# An Antibody Fv on a Rieske Domain, Substitution by Substitution

The target is a Rieske 2Fe-2S domain-containing protein from an Acidobacteriota bacterium, and the sequence shown may be one domain of it. Rieske domains typically hold an iron-sulfur cluster through two cysteines and two histidines. The binder is an antibody Fv, a heavy-chain variable domain paired with a light-chain one. Both the structures and the outcomes described here are computed predictions, and no experiment has tested them.

Target: MSDKRLYKIATKDEIKPGSGKSVNVGRDTIAIFNFDGEFYALDDLCPHRGAPLCEGFLDAGKVFCPWHCFDFNLKTGESETIPSMRVQAYELKIDGDDIYLLY

Starting binder: VH: QVQLVQSGAEVKKPGSSVKVSCKASGGFSSDDIISWVRQAPGQGLEWMGWIHPEYSRTNYAQKFQGRVIITADESSNTAYMELNSLKSEDTAVYYCAKHLHALDPDSGVLRLSALDIWGQGTMVTVSS VL: DIVLTQTPLSLPVSLGDQASISCRSSQSLLEYPKFTQLHWYLQKPGQSPKLLIYKISNRFSGVPDRFSGSGSGTDFTLKISRVEAEDLGVYFCSQFFPPFTMTFGAGTKLELK

The predicted pose of the binder on its target:
């Protein structure tokens, strides 16, 4: 049973369009992305070998792992090209310039 | 250190297909990504696409989308490039090459980067 | 696609000369500074290309320190401080944008006068 709470994790200014930033919340490392002015949150660790997705390239609503370019949908965390490969997606709440993670 | 050994020269007729092999001595690691690059006689280099052999994940250059098929067989440590509907302008030396991973000093993250190990090349001649 | 324009296309030299080869991109590579990757390769006659410089200025393993790379934005340069006979061949600059594309310049032939 999850009792999720809101954690302030960043401000919009900290994450330029086309970039990501990682934050630690509890035991998880979470990547926050700015893609075309919209913000998304995924687990930071690529399932293949643990590369940080926050350093990945953003395109077409996906992040591409910096090591081997595996793709993950920013909304769902699912890989289109490798269906068995996925990361956890998280919900964000935006309040002014503040970004909150529902964790 | 991996070495890439390619199959021998081929002569093909227009409209046919060619499949060039690229064997990795010592095998592929889970980190290996292999590109295919061609060079027409007296011309520059042209990237065709890459493959991650462990997952057979590919990415093709737009020019070759629909005509090129890049595959890999991990059990034989071999990558393949198949080019279909050959034309005389497809006459070229075809190279396979392995990407290195380069450290990004700002983030401390390794990134897919330049081609550090090249196969010897395979001449494909398309003539009627 | 990013077009890379190399100048000169042919560079005649005497051994011991300094050589300078230019690569100009059709778009600024600063728009993607995390992913900007410009590389230099040397192809000697009858051989496969070999990596010289990766990510603008980093010499690959075994490359002599007479080779140096520099540049930013749209303008990049490969310099050879003292040309040796084994440096003769065709030099290619290359742009790599990892998930999508790699392009090459047309080449600069370094040859004896």
């Amino acid at each position: 049973m999850s009792d999720k709470r809101l954690y302030k994790i960043a401000t919009k200014d900290e994450i330029k369009p086309g970039s990501g930033k990682s934050v630690n919340v509890g035991r998880d490392t979470i990547a926050i992305f700015n893609f075309d002015g919209e913000f998304y949150a995924l687990d930071d660790l690529c399932p293949h070998r643990g590369a940080p997705l926050c350093e990945g390239f953003l395109d077409a609503g996906k992040v591409f792992c910096p090591w081997h370019c595996f793709d993950f949908n920013l909304k769902t965390g699912e890989s289109e090209t490798i269906p068995s490969m996925r990361v956890q997606a998280y919900e964000l709440k935006i309040d002014g310039d503040d970004i909150y993670l529902l964790y | 250190q991996v070495q890439l050994v390619q199959s021998g020269a081929e002569v093909k007729k227009p409209g046919s297909s060619v499949k060039v092999s690229c064997k990795a001595s010592g095998g592929f690691s889970s980190d290996d990504i292999i590109s295919w690059v061609r060079q027409a006689p007296g011309q520059g280099l042209e990237w065709m696409g890459w493959i991650h052999p462990e997952y057979s994940r590919t990415n093709y250059a737009q020019k070759f989308q629909g005509r090129v098929i890049i595959t890999a067989d991990e059990s034989s440590n071999t990558a393949y490039m198949e080019l279909n509907s050959l034309k005389s302008e497809d006459t070229a030396v075809y190279y396979c090459a392995k990407h290195l991973h380069a450290l990004d000093p700002d983030s401390g993250v390794l990134r897919l980067s330049a081609l550090d190990i090249w196969g010897q090349g395979t001449m494909v001649t398309v003539s009627s | 696609d990013i077009v890379l324009t190399q100048t000169p296309l042919s560079l005649p030299v005497s051994l011991g000369d300094q050589a300078s080869i230019s690569c100009r991109s059709s778009q600024s590579l600063l728009e993607y500074p995390k992913f900007t990757q410009l590389h230099w390769y040397l192809q000697k006659p009858g051989q496969s290309p070999k990596l010289l410089i990766y990510k603008i200025s980093n010499r690959f393993s075994g490359v002599p320190d007479r080779f140096s790379g520099s540049g930013s934005g749209t303008d990049f340069t490969l310099k050879i401080s003292r040309v040796e006979a084994e440096d003769l061949g065709v030099y290619f600059c290359s742009q790599f944008f990892p998930p999508f594309t790699m392009t090459f310049g047309a080449g600069t032939k370094l040859e004896l006068k």

Residue numbers run sequentially along each chain as shown, so they do not follow an antibody numbering scheme.

The site on the target is largely aromatic and nonpolar, with Phe57, Phe64, Pro66, Trp67, Phe70, Ile82 and Met85 on offer. Charge is scattered among them: Arg49 is positive, Glu55 and Asp71 are negative, and His48 and His68 add polar, aromatic surface. In the starting model, the heavy chain covers the histidines, Trp67 and Phe70, while the light chain gathers around Phe57 and Phe64. Heavy-chain Arg111 and light-chain Lys34 both pair with target Glu55.

Each round introduces one or more substitutions into the reference, meaning the best design so far. A variant becomes the new reference only if its predicted binding is better.

## Round 1: heavy-chain Asp31Gly

Predicted affinity class for heavy-chain Asp31Gly: compromised. The reference stays as it was. Asp31 sits in CDR-H1, where its side chain forms a salt bridge with target Arg49 and both hydrogen-bonds to and packs against target His68. Gly31 keeps only a hydrogen bond from its backbone to His68. The likely reason is the lost negative charge, which leaves Arg49 without its partner.

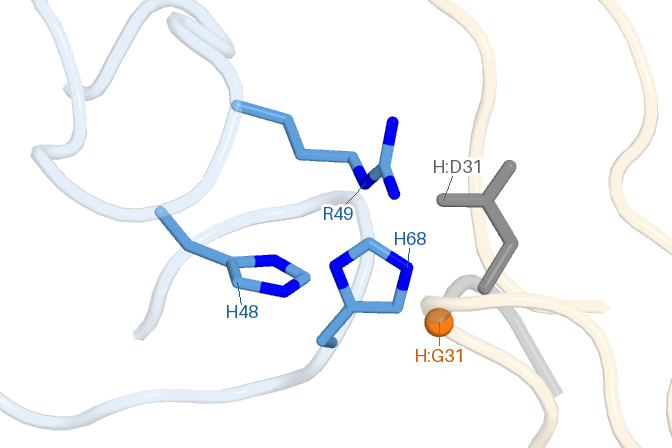
Close-up of heavy-chain Asp31Gly with target His48, Arg49 and His68; the old side chain is gray, the new one orange and the target's residues blue. Only one of the repeated predictions is pictured each time, with dashes for its possible hydrogen bonds; the discussion ignores those that don't recur across predictions.

## Round 2: heavy-chain Ile33Phe, Tyr55His and Leu112Gly

If heavy-chain Ile33Phe, Tyr55His and Leu112Gly are introduced together, binding to the target is predicted to weaken greatly. The reference is kept. In it, Ile33 (CDR-H1) packs against target His68, and Tyr55 (CDR-H2) lies against His48, Phe70, Ile82 and Met85. Leu112 (CDR-H3) links backbone to backbone with Pro66. The variant's placement on the target is too uncertain for its new contacts to be read. Histidine is smaller and more polar than tyrosine, so it may cover that nonpolar patch less well, but the three changes cannot be separated.

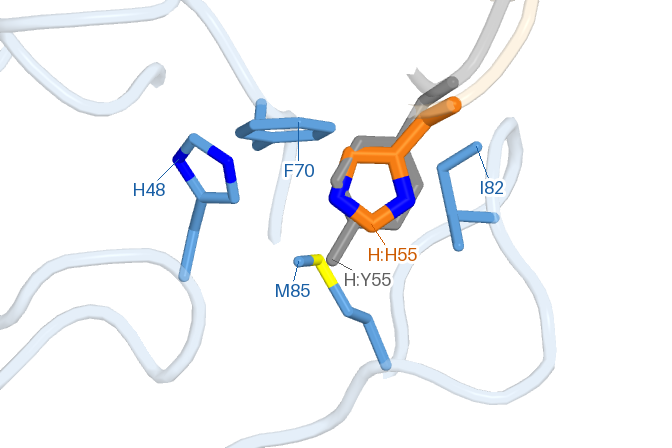
Close-up of heavy-chain Tyr55His with target His48, Phe70, Ile82 and Met85.

## Round 3: heavy-chain Ser107Thr and Arg111Asn

For the binder carrying heavy-chain Ser107Thr and Arg111Asn, the association with the target is predicted to be strongly disfavored relative to the reference, which remains in place. Both residues are in CDR-H3. Ser107 only grazes target Glu55, whereas Arg111 forms a salt bridge with Glu55 and its side chain also hydrogen-bonds to that residue's backbone. The model gives no dependable placement for the variant. Asparagine is uncharged and cannot replace the salt bridge, which plausibly contributes to the loss, although Ser107Thr is not tested separately.

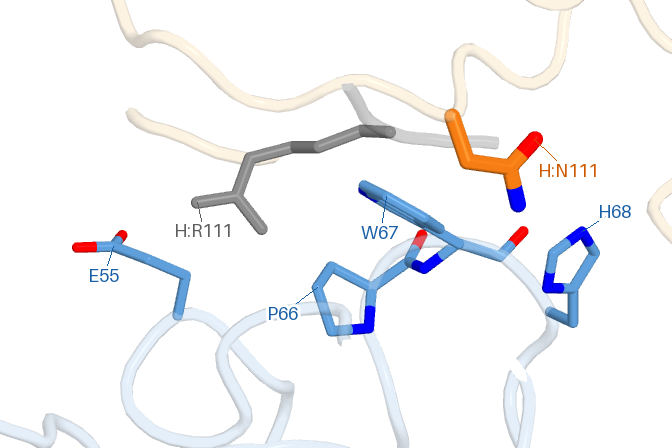
Close-up of heavy-chain Arg111Asn, the variant laid onto the earlier design's pose, with target Glu55, Pro66, Trp67 and His68.

## Round 4: heavy-chain Val109Ile and light-chain Tyr32Phe

The heavy-chain Val109Ile and light-chain Tyr32Phe substitutions are predicted to be neutral, taken together, with respect to affinity for the target. They are not carried forward. Val109 (CDR-H3) packs on target Pro52, Glu55 and Pro66; Ile109 keeps the first two. Light-chain residue 32 (CDR-L1) packs on target Phe57 as either tyrosine or phenylalanine. Both swaps preserve the general character of the side chain, which probably explains the small effect.

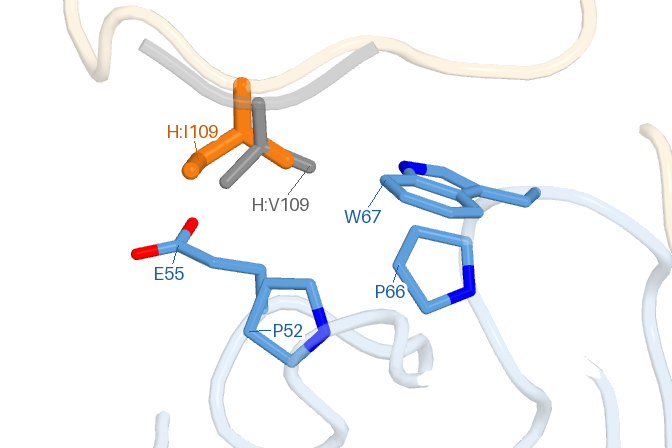
Close-up of heavy-chain Val109Ile with target Pro52, Glu55, Pro66 and Trp67.

## Round 5: heavy-chain Ser29Phe

In the heavy-chain Ser29Phe variant, the interaction with the target is predicted to be strengthened, and this variant becomes the reference. Residue 29 is in CDR-H1 but has no lasting contact with the target, either as serine or as phenylalanine. The changes appear elsewhere. The backbone of heavy-chain Asp31 gains a hydrogen bond to target His68, heavy-chain Arg57 gains one to the His68 backbone, and light-chain Tyr32 reaches Gly18. Meanwhile, heavy-chain Ser30 loses its hydrogen bond to Arg49, and Arg57 loses its salt bridge with Asp71. This mixed exchange does not explain the predicted gain.

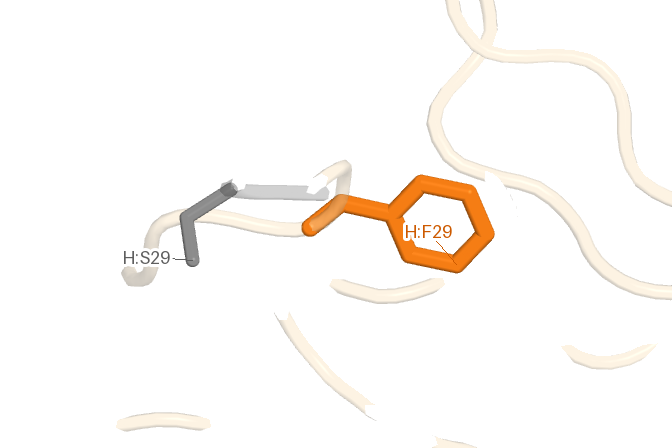
Close-up of heavy-chain Ser29Phe; no target residue is close enough to be drawn.

## Round 6: heavy-chain Leu112Tyr with light-chain Tyr32Gly and Phe100Tyr

Predicted affinity class for heavy-chain Leu112Tyr with light-chain Tyr32Gly and Phe100Tyr: severely compromised. The Phe29 design remains the reference. There, heavy-chain Leu112 makes its backbone link to target Pro66, light-chain Tyr32 packs on Gly18 and Phe57, and light-chain Phe100 (CDR-L3) packs on Asp59 and Phe64. The variant's own contacts cannot be read with confidence. Glycine has no side chain to lay against Phe57, a plausible part of the loss, but no single change can be blamed.

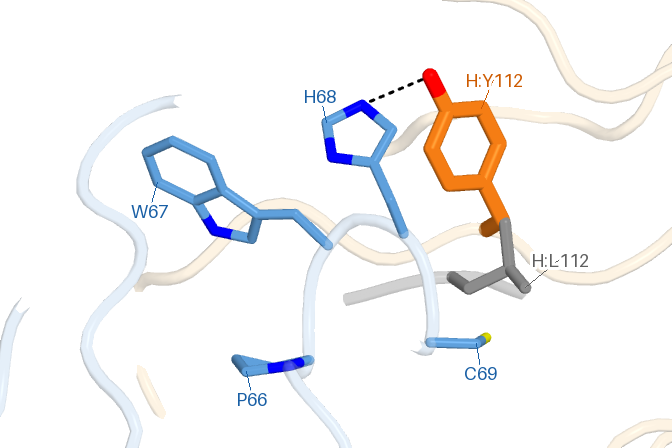
Close-up of heavy-chain Leu112Tyr with target Pro66, Trp67, His68 and Cys69.

## Round 7: heavy-chain Leu110Pro

If heavy-chain Leu110Pro is introduced into the binder, binding to the target is predicted to stay about the same. The substitution is not adopted here. Residue 110, in CDR-H3, hydrogen-bonds through its backbone to target Trp67 and packs on it, and proline retains both contacts. That continuity fits the flat outcome: both side chains are nonpolar and can rest on the tryptophan. Heavy-chain Asp104 also comes near target Glu55, placing two negative charges close together, without a visible penalty overall.

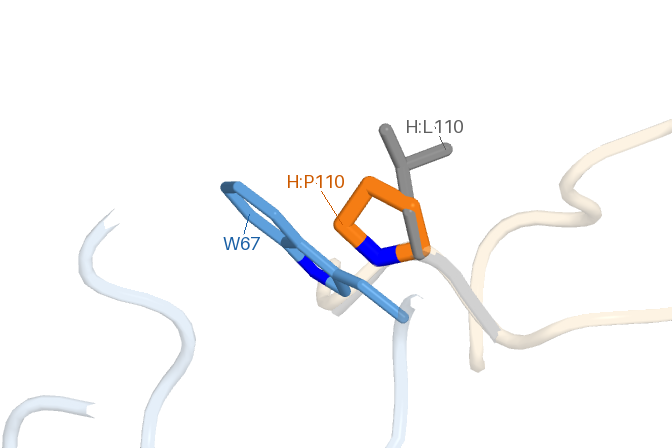
Close-up of heavy-chain Leu110Pro with target Trp67.

## Round 8: heavy-chain Arg57Lys, Leu100Met and Leu110Pro

For the binder carrying heavy-chain Arg57Lys, Leu100Met and Leu110Pro, the association with the target is predicted to be favored over the reference. All three substitutions are carried forward. In CDR-H2, Arg57 hydrogen-bonds to the backbones of target His68 and Cys69 and packs on Phe70 and Ile82. Lys57 stays on Phe70 and hydrogen-bonds to Thr81 instead. Residue 100 (CDR-H3) has no lasting target contact before or after, and Pro110 keeps its hold on Trp67.

Elsewhere, heavy-chain Asp31 gains a hydrogen bond to His48 and packing on His68, while light-chain Tyr32 leaves Gly18 and Asp104 again nears Glu55. Since Leu110Pro alone is neutral in this same background, the predicted gain seems to need Arg57Lys, Leu100Met or a combination. The contacts do not settle which.

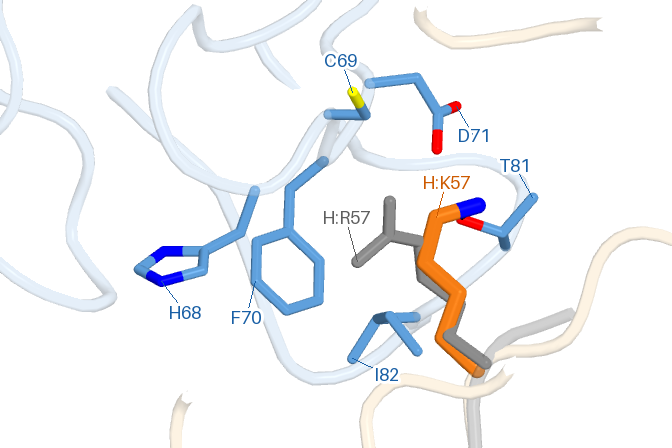
Close-up of heavy-chain Arg57Lys with target His68, Cys69, Phe70, Asp71, Thr81 and Ile82.

## Round 9: heavy-chain Pro105Asp and light-chain Thr101Ser

The heavy-chain Pro105Asp and light-chain Thr101Ser substitutions together are predicted to enhance affinity for the target, and both enter the reference. Neither position, one in CDR-H3 and the other in CDR-L3, has a lasting target contact before or after. Around them, heavy-chain Asp106 moves near target Glu55, another pairing of like charges, and heavy-chain Glu54 loses a hydrogen bond to His48. Neither shift would obviously help, so the contacts leave the improvement unexplained.

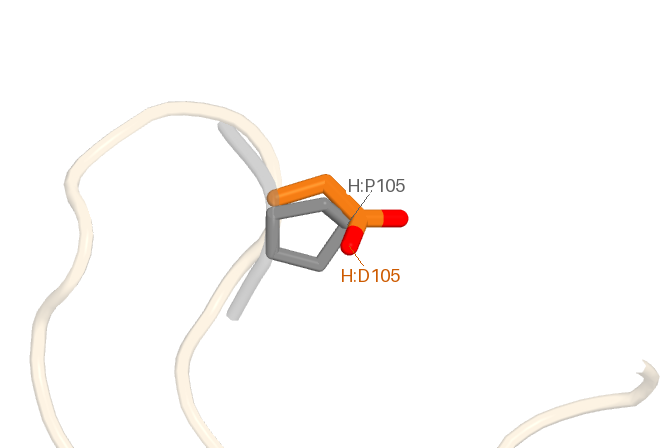
Close-up of heavy-chain Pro105Asp; no target residue is close enough to be drawn.

## Round 10: heavy-chain Asp31Glu and Ser107Asp with light-chain Phe35Tyr

In the variant with heavy-chain Asp31Glu and Ser107Asp and light-chain Phe35Tyr, the interaction with the target is predicted to be greatly weakened. The reference is unchanged. Its Asp31 engages target His48, Arg49 and His68; Glu31 keeps only the salt bridge with Arg49. Ser107 packs on target Glu55, but Asp107 sets a negative charge beside it. Light-chain Tyr35 (CDR-L1) gains hydrogen bonds to the backbones of Glu55 and Gly56 and stays on Phe57, though it no longer packs on Gly56.

Heavy-chain Pro110 also loses its backbone hydrogen bond to Trp67, while Asp104 and Asp106 move away from Glu55 and light-chain Pro99 reaches Cys69. Glutamate has the right charge but is longer, which may suit the histidines less well. The effects remain entangled.

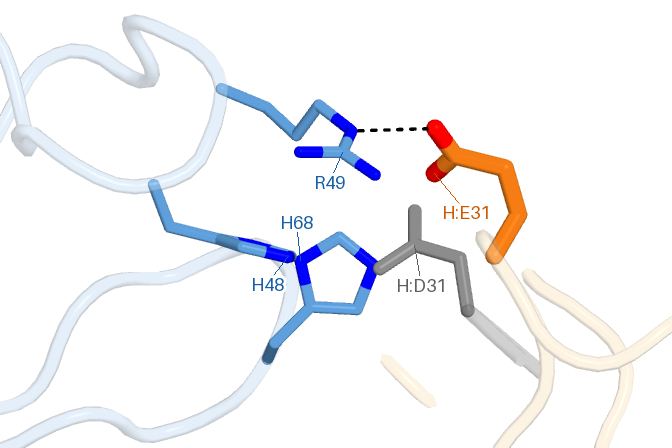
Close-up of heavy-chain Asp31Glu with target His48, Arg49 and His68.

## Round 11: heavy-chain Asp31Gly and Arg111Tyr

Predicted affinity class for heavy-chain Asp31Gly with Arg111Tyr: severely compromised. The reference holds. Gly31 gives up the contacts with target His48 and Arg49 and merely brushes His68. At position 111, tyrosine still hydrogen-bonds to the Glu55 backbone and packs on Pro66, and it adds packing on Glu55. Heavy-chain Glu54 regains its hydrogen bond to His48, Asp106 leaves Glu55, and light-chain Pro99 trades Phe57 for Cys69. Losing the charge opposite Arg49 is again a likely factor, as in round 1, but the share owed to Arg111Tyr is unknown.

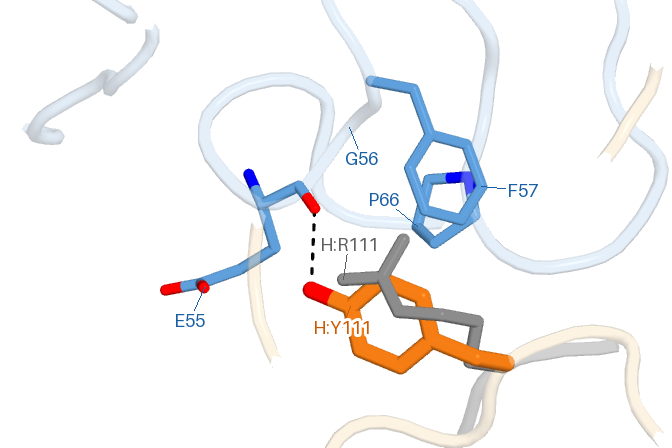
Close-up of heavy-chain Arg111Tyr with target Glu55, Gly56, Phe57 and Pro66.

## Round 12: heavy-chain Ile33Tyr and Arg111Trp

If heavy-chain Ile33Tyr and Arg111Trp are introduced into the binder, binding to the target is predicted to weaken greatly, so neither is kept. In the reference, Ile33 packs on target His68, and the Arg111 side chain hydrogen-bonds to the Glu55 backbone and packs on Pro66. The variant has no reliable placement from which to read replacements. Tryptophan lacks arginine's positive charge, which may matter beside Glu55, but Ile33Tyr could be equally responsible.

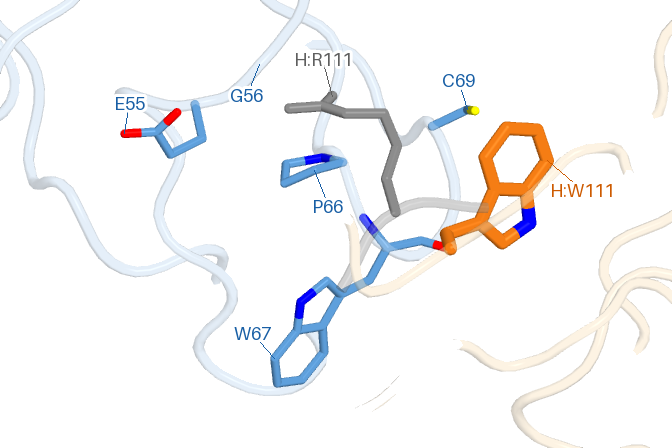
Close-up of heavy-chain Arg111Trp, the variant laid onto the earlier design's pose, with target Glu55, Gly56, Pro66, Trp67 and Cys69.

## Round 13: heavy-chain His52Gln and Pro110Asp with light-chain Pro99Val

For the binder carrying heavy-chain His52Gln and Pro110Asp and light-chain Pro99Val, the association with the target is predicted to be disfavored relative to the reference, which stays. Gln52 (CDR-H2) keeps histidine's packing on target His68 and Phe70 but loses His48. Asp110 retains the backbone hydrogen bond to Trp67 without the packing. Light-chain Val99 (CDR-L3) still covers Phe57 and Phe64, as proline does.

Heavy-chain Glu54 gains a hydrogen bond to His48 and Lys57 gains contacts with Cys69, while Asp31 loses its hydrogen bond to His48. Asp104 and Asp106 also move off Glu55. A charged aspartate is poorly suited to lying on Trp67, a plausible contributor that this mixture cannot isolate.

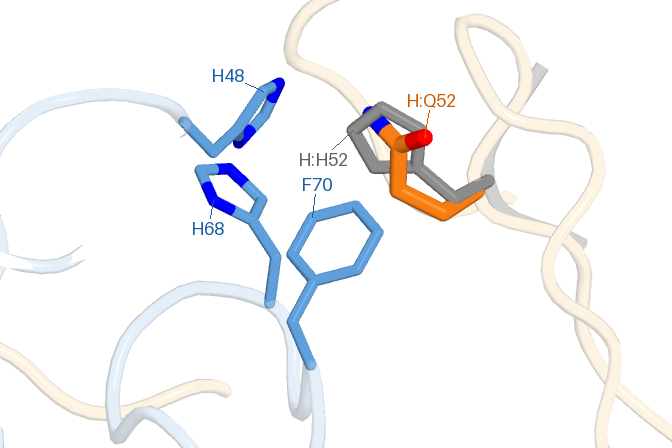
Close-up of heavy-chain His52Gln with target His48, His68 and Phe70.

## Round 14: heavy-chain Glu54Asn and Tyr55Arg with light-chain Phe97Ile

The heavy-chain Glu54Asn and Tyr55Arg and light-chain Phe97Ile substitutions together are predicted to reduce affinity for the target severely. The reference is retained. In it, Glu54 forms a salt bridge with target Arg49, Tyr55 covers His48, Phe70, Ile82 and Met85, and light-chain Phe97 (CDR-L3) packs on Phe57. None of the three replacements holds a lasting contact, and light-chain Tyr32 also loses Phe57. Putting a charged arginine where an aromatic ring met a mostly nonpolar patch probably hurts, though its share is unresolved.

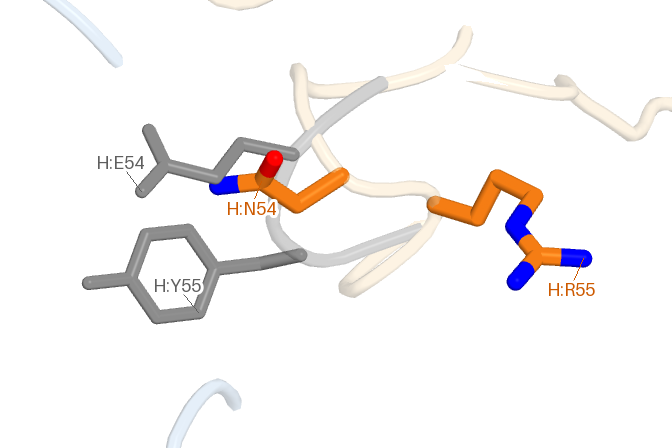
Close-up of heavy-chain Tyr55Arg and Glu54Asn, with the old binder laid onto the new pose; no target residue is close enough to be drawn.

## Round 15: heavy-chain Arg111Met and Leu112Val with light-chain Phe35Tyr

In the variant with heavy-chain Arg111Met and Leu112Val and light-chain Phe35Tyr, the interaction with the target is predicted to be greatly weakened. The reference carries on. Its Arg111 reaches the Glu55 backbone and Pro66, Leu112 makes its backbone link to Pro66, and light-chain Phe35 packs on Gly56 and Phe57. What replaces these contacts is unclear, because the variant is not placed with confidence. Methionine is uncharged and a poor substitute for arginine's polar contact, a likely but unisolated part of the loss.

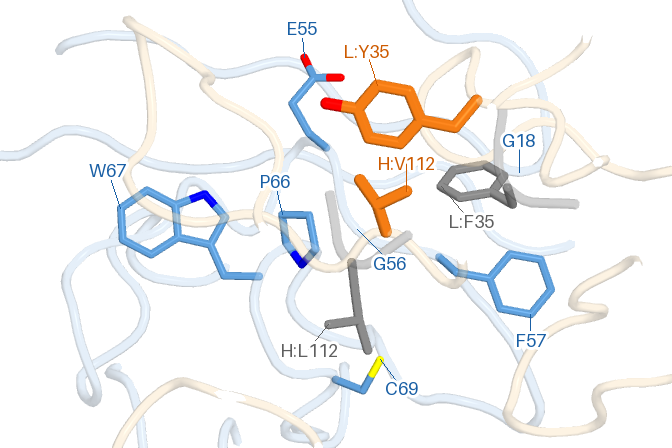
Close-up of light-chain Phe35Tyr and heavy-chain Leu112Val, the variant laid onto the earlier design's pose, with target Gly18, Glu55, Gly56, Phe57, Pro66, Trp67 and Cys69.

## Round 16: heavy-chain Pro110Tyr

Predicted affinity class for heavy-chain Pro110Tyr: compromised. The reference is not replaced. Tyr110 keeps the backbone hydrogen bond to target Trp67 but loses the packing on it. Heavy-chain Arg111 gains a salt bridge with Glu55, and Asp104 and Asp106 move away from that residue, yet these apparently helpful shifts do not rescue the prediction. The bulkier tyrosine seems to fit less well against Trp67 than the compact proline.

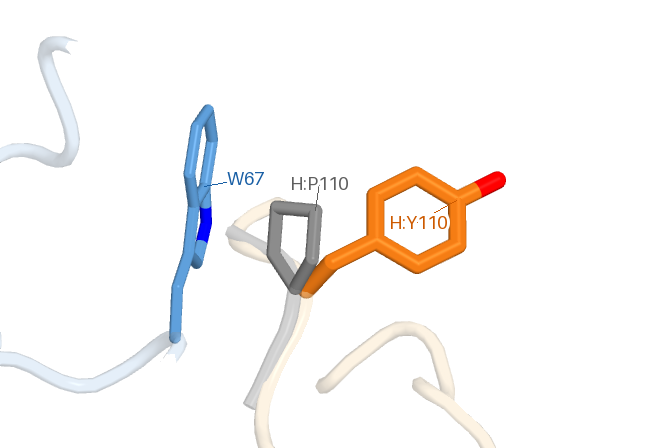
Close-up of heavy-chain Pro110Tyr with target Trp67.

## The best design and what this target wants

The overall best is the reference set in round 9. It carries heavy-chain Ser29Phe, Arg57Lys, Leu100Met, Pro105Asp and Leu110Pro, plus light-chain Thr101Ser. Its predicted binding is far better than that of the starting binder.

Final binder: VH: QVQLVQSGAEVKKPGSSVKVSCKASGGFFSDDIISWVRQAPGQGLEWMGWIHPEYSKTNYAQKFQGRVIITADESSNTAYMELNSLKSEDTAVYYCAKHMHALDDDSGVPRLSALDIWGQGTMVTVSS VL: DIVLTQTPLSLPVSLGDQASISCRSSQSLLEYPKFTQLHWYLQKPGQSPKLLIYKISNRFSGVPDRFSGSGSGTDFTLKISRVEAEDLGVYFCSQFFPPFSMTFGAGTKLELK

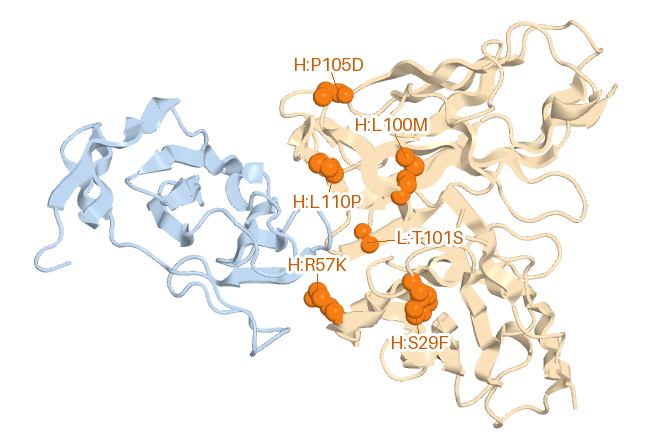
The whole final complex, target pale blue and binder pale orange, with the side chains that differ from the start shown as orange spheres.

The clearest lessons come from substitutions tested alone. At heavy-chain 31, the predictions favor aspartate, which meets target Arg49 and the histidines beside it; glycine is worse alone, and glutamate appears only in a failed combination. At heavy-chain 110, they favor a compact nonpolar residue that packs on Trp67: leucine and proline are equivalent when compared directly, while tyrosine is worse.

Other lessons are less certain because the edits came in groups. Heavy-chain Arg111, near Glu55 and Pro66, is best left alone, since every group replacing it fares far worse. The same caution covers Tyr55 over the Phe70, Ile82 and Met85 patch, Ile33 on His68, and Leu112 beside Pro66. Lysine at heavy-chain 57 is compatible with the best design, but its own benefit is unproven.

On the light chain, the predictions favor aromatic side chains around Phe57. Tyrosine or phenylalanine serves at position 32, and phenylalanine is the safer choice at 35, 97 and 100.

The predictions advise against losing the charge opposite Arg49, putting charge in the nonpolar patches, or disturbing Arg111. Extra negative charge near Glu55 looks risky on principle, yet the best design tolerates Asp104 and Asp106 there. Finally, positions without direct contact deserve attention: Ser29Phe improves the prediction alone, for reasons the contacts do not reveal.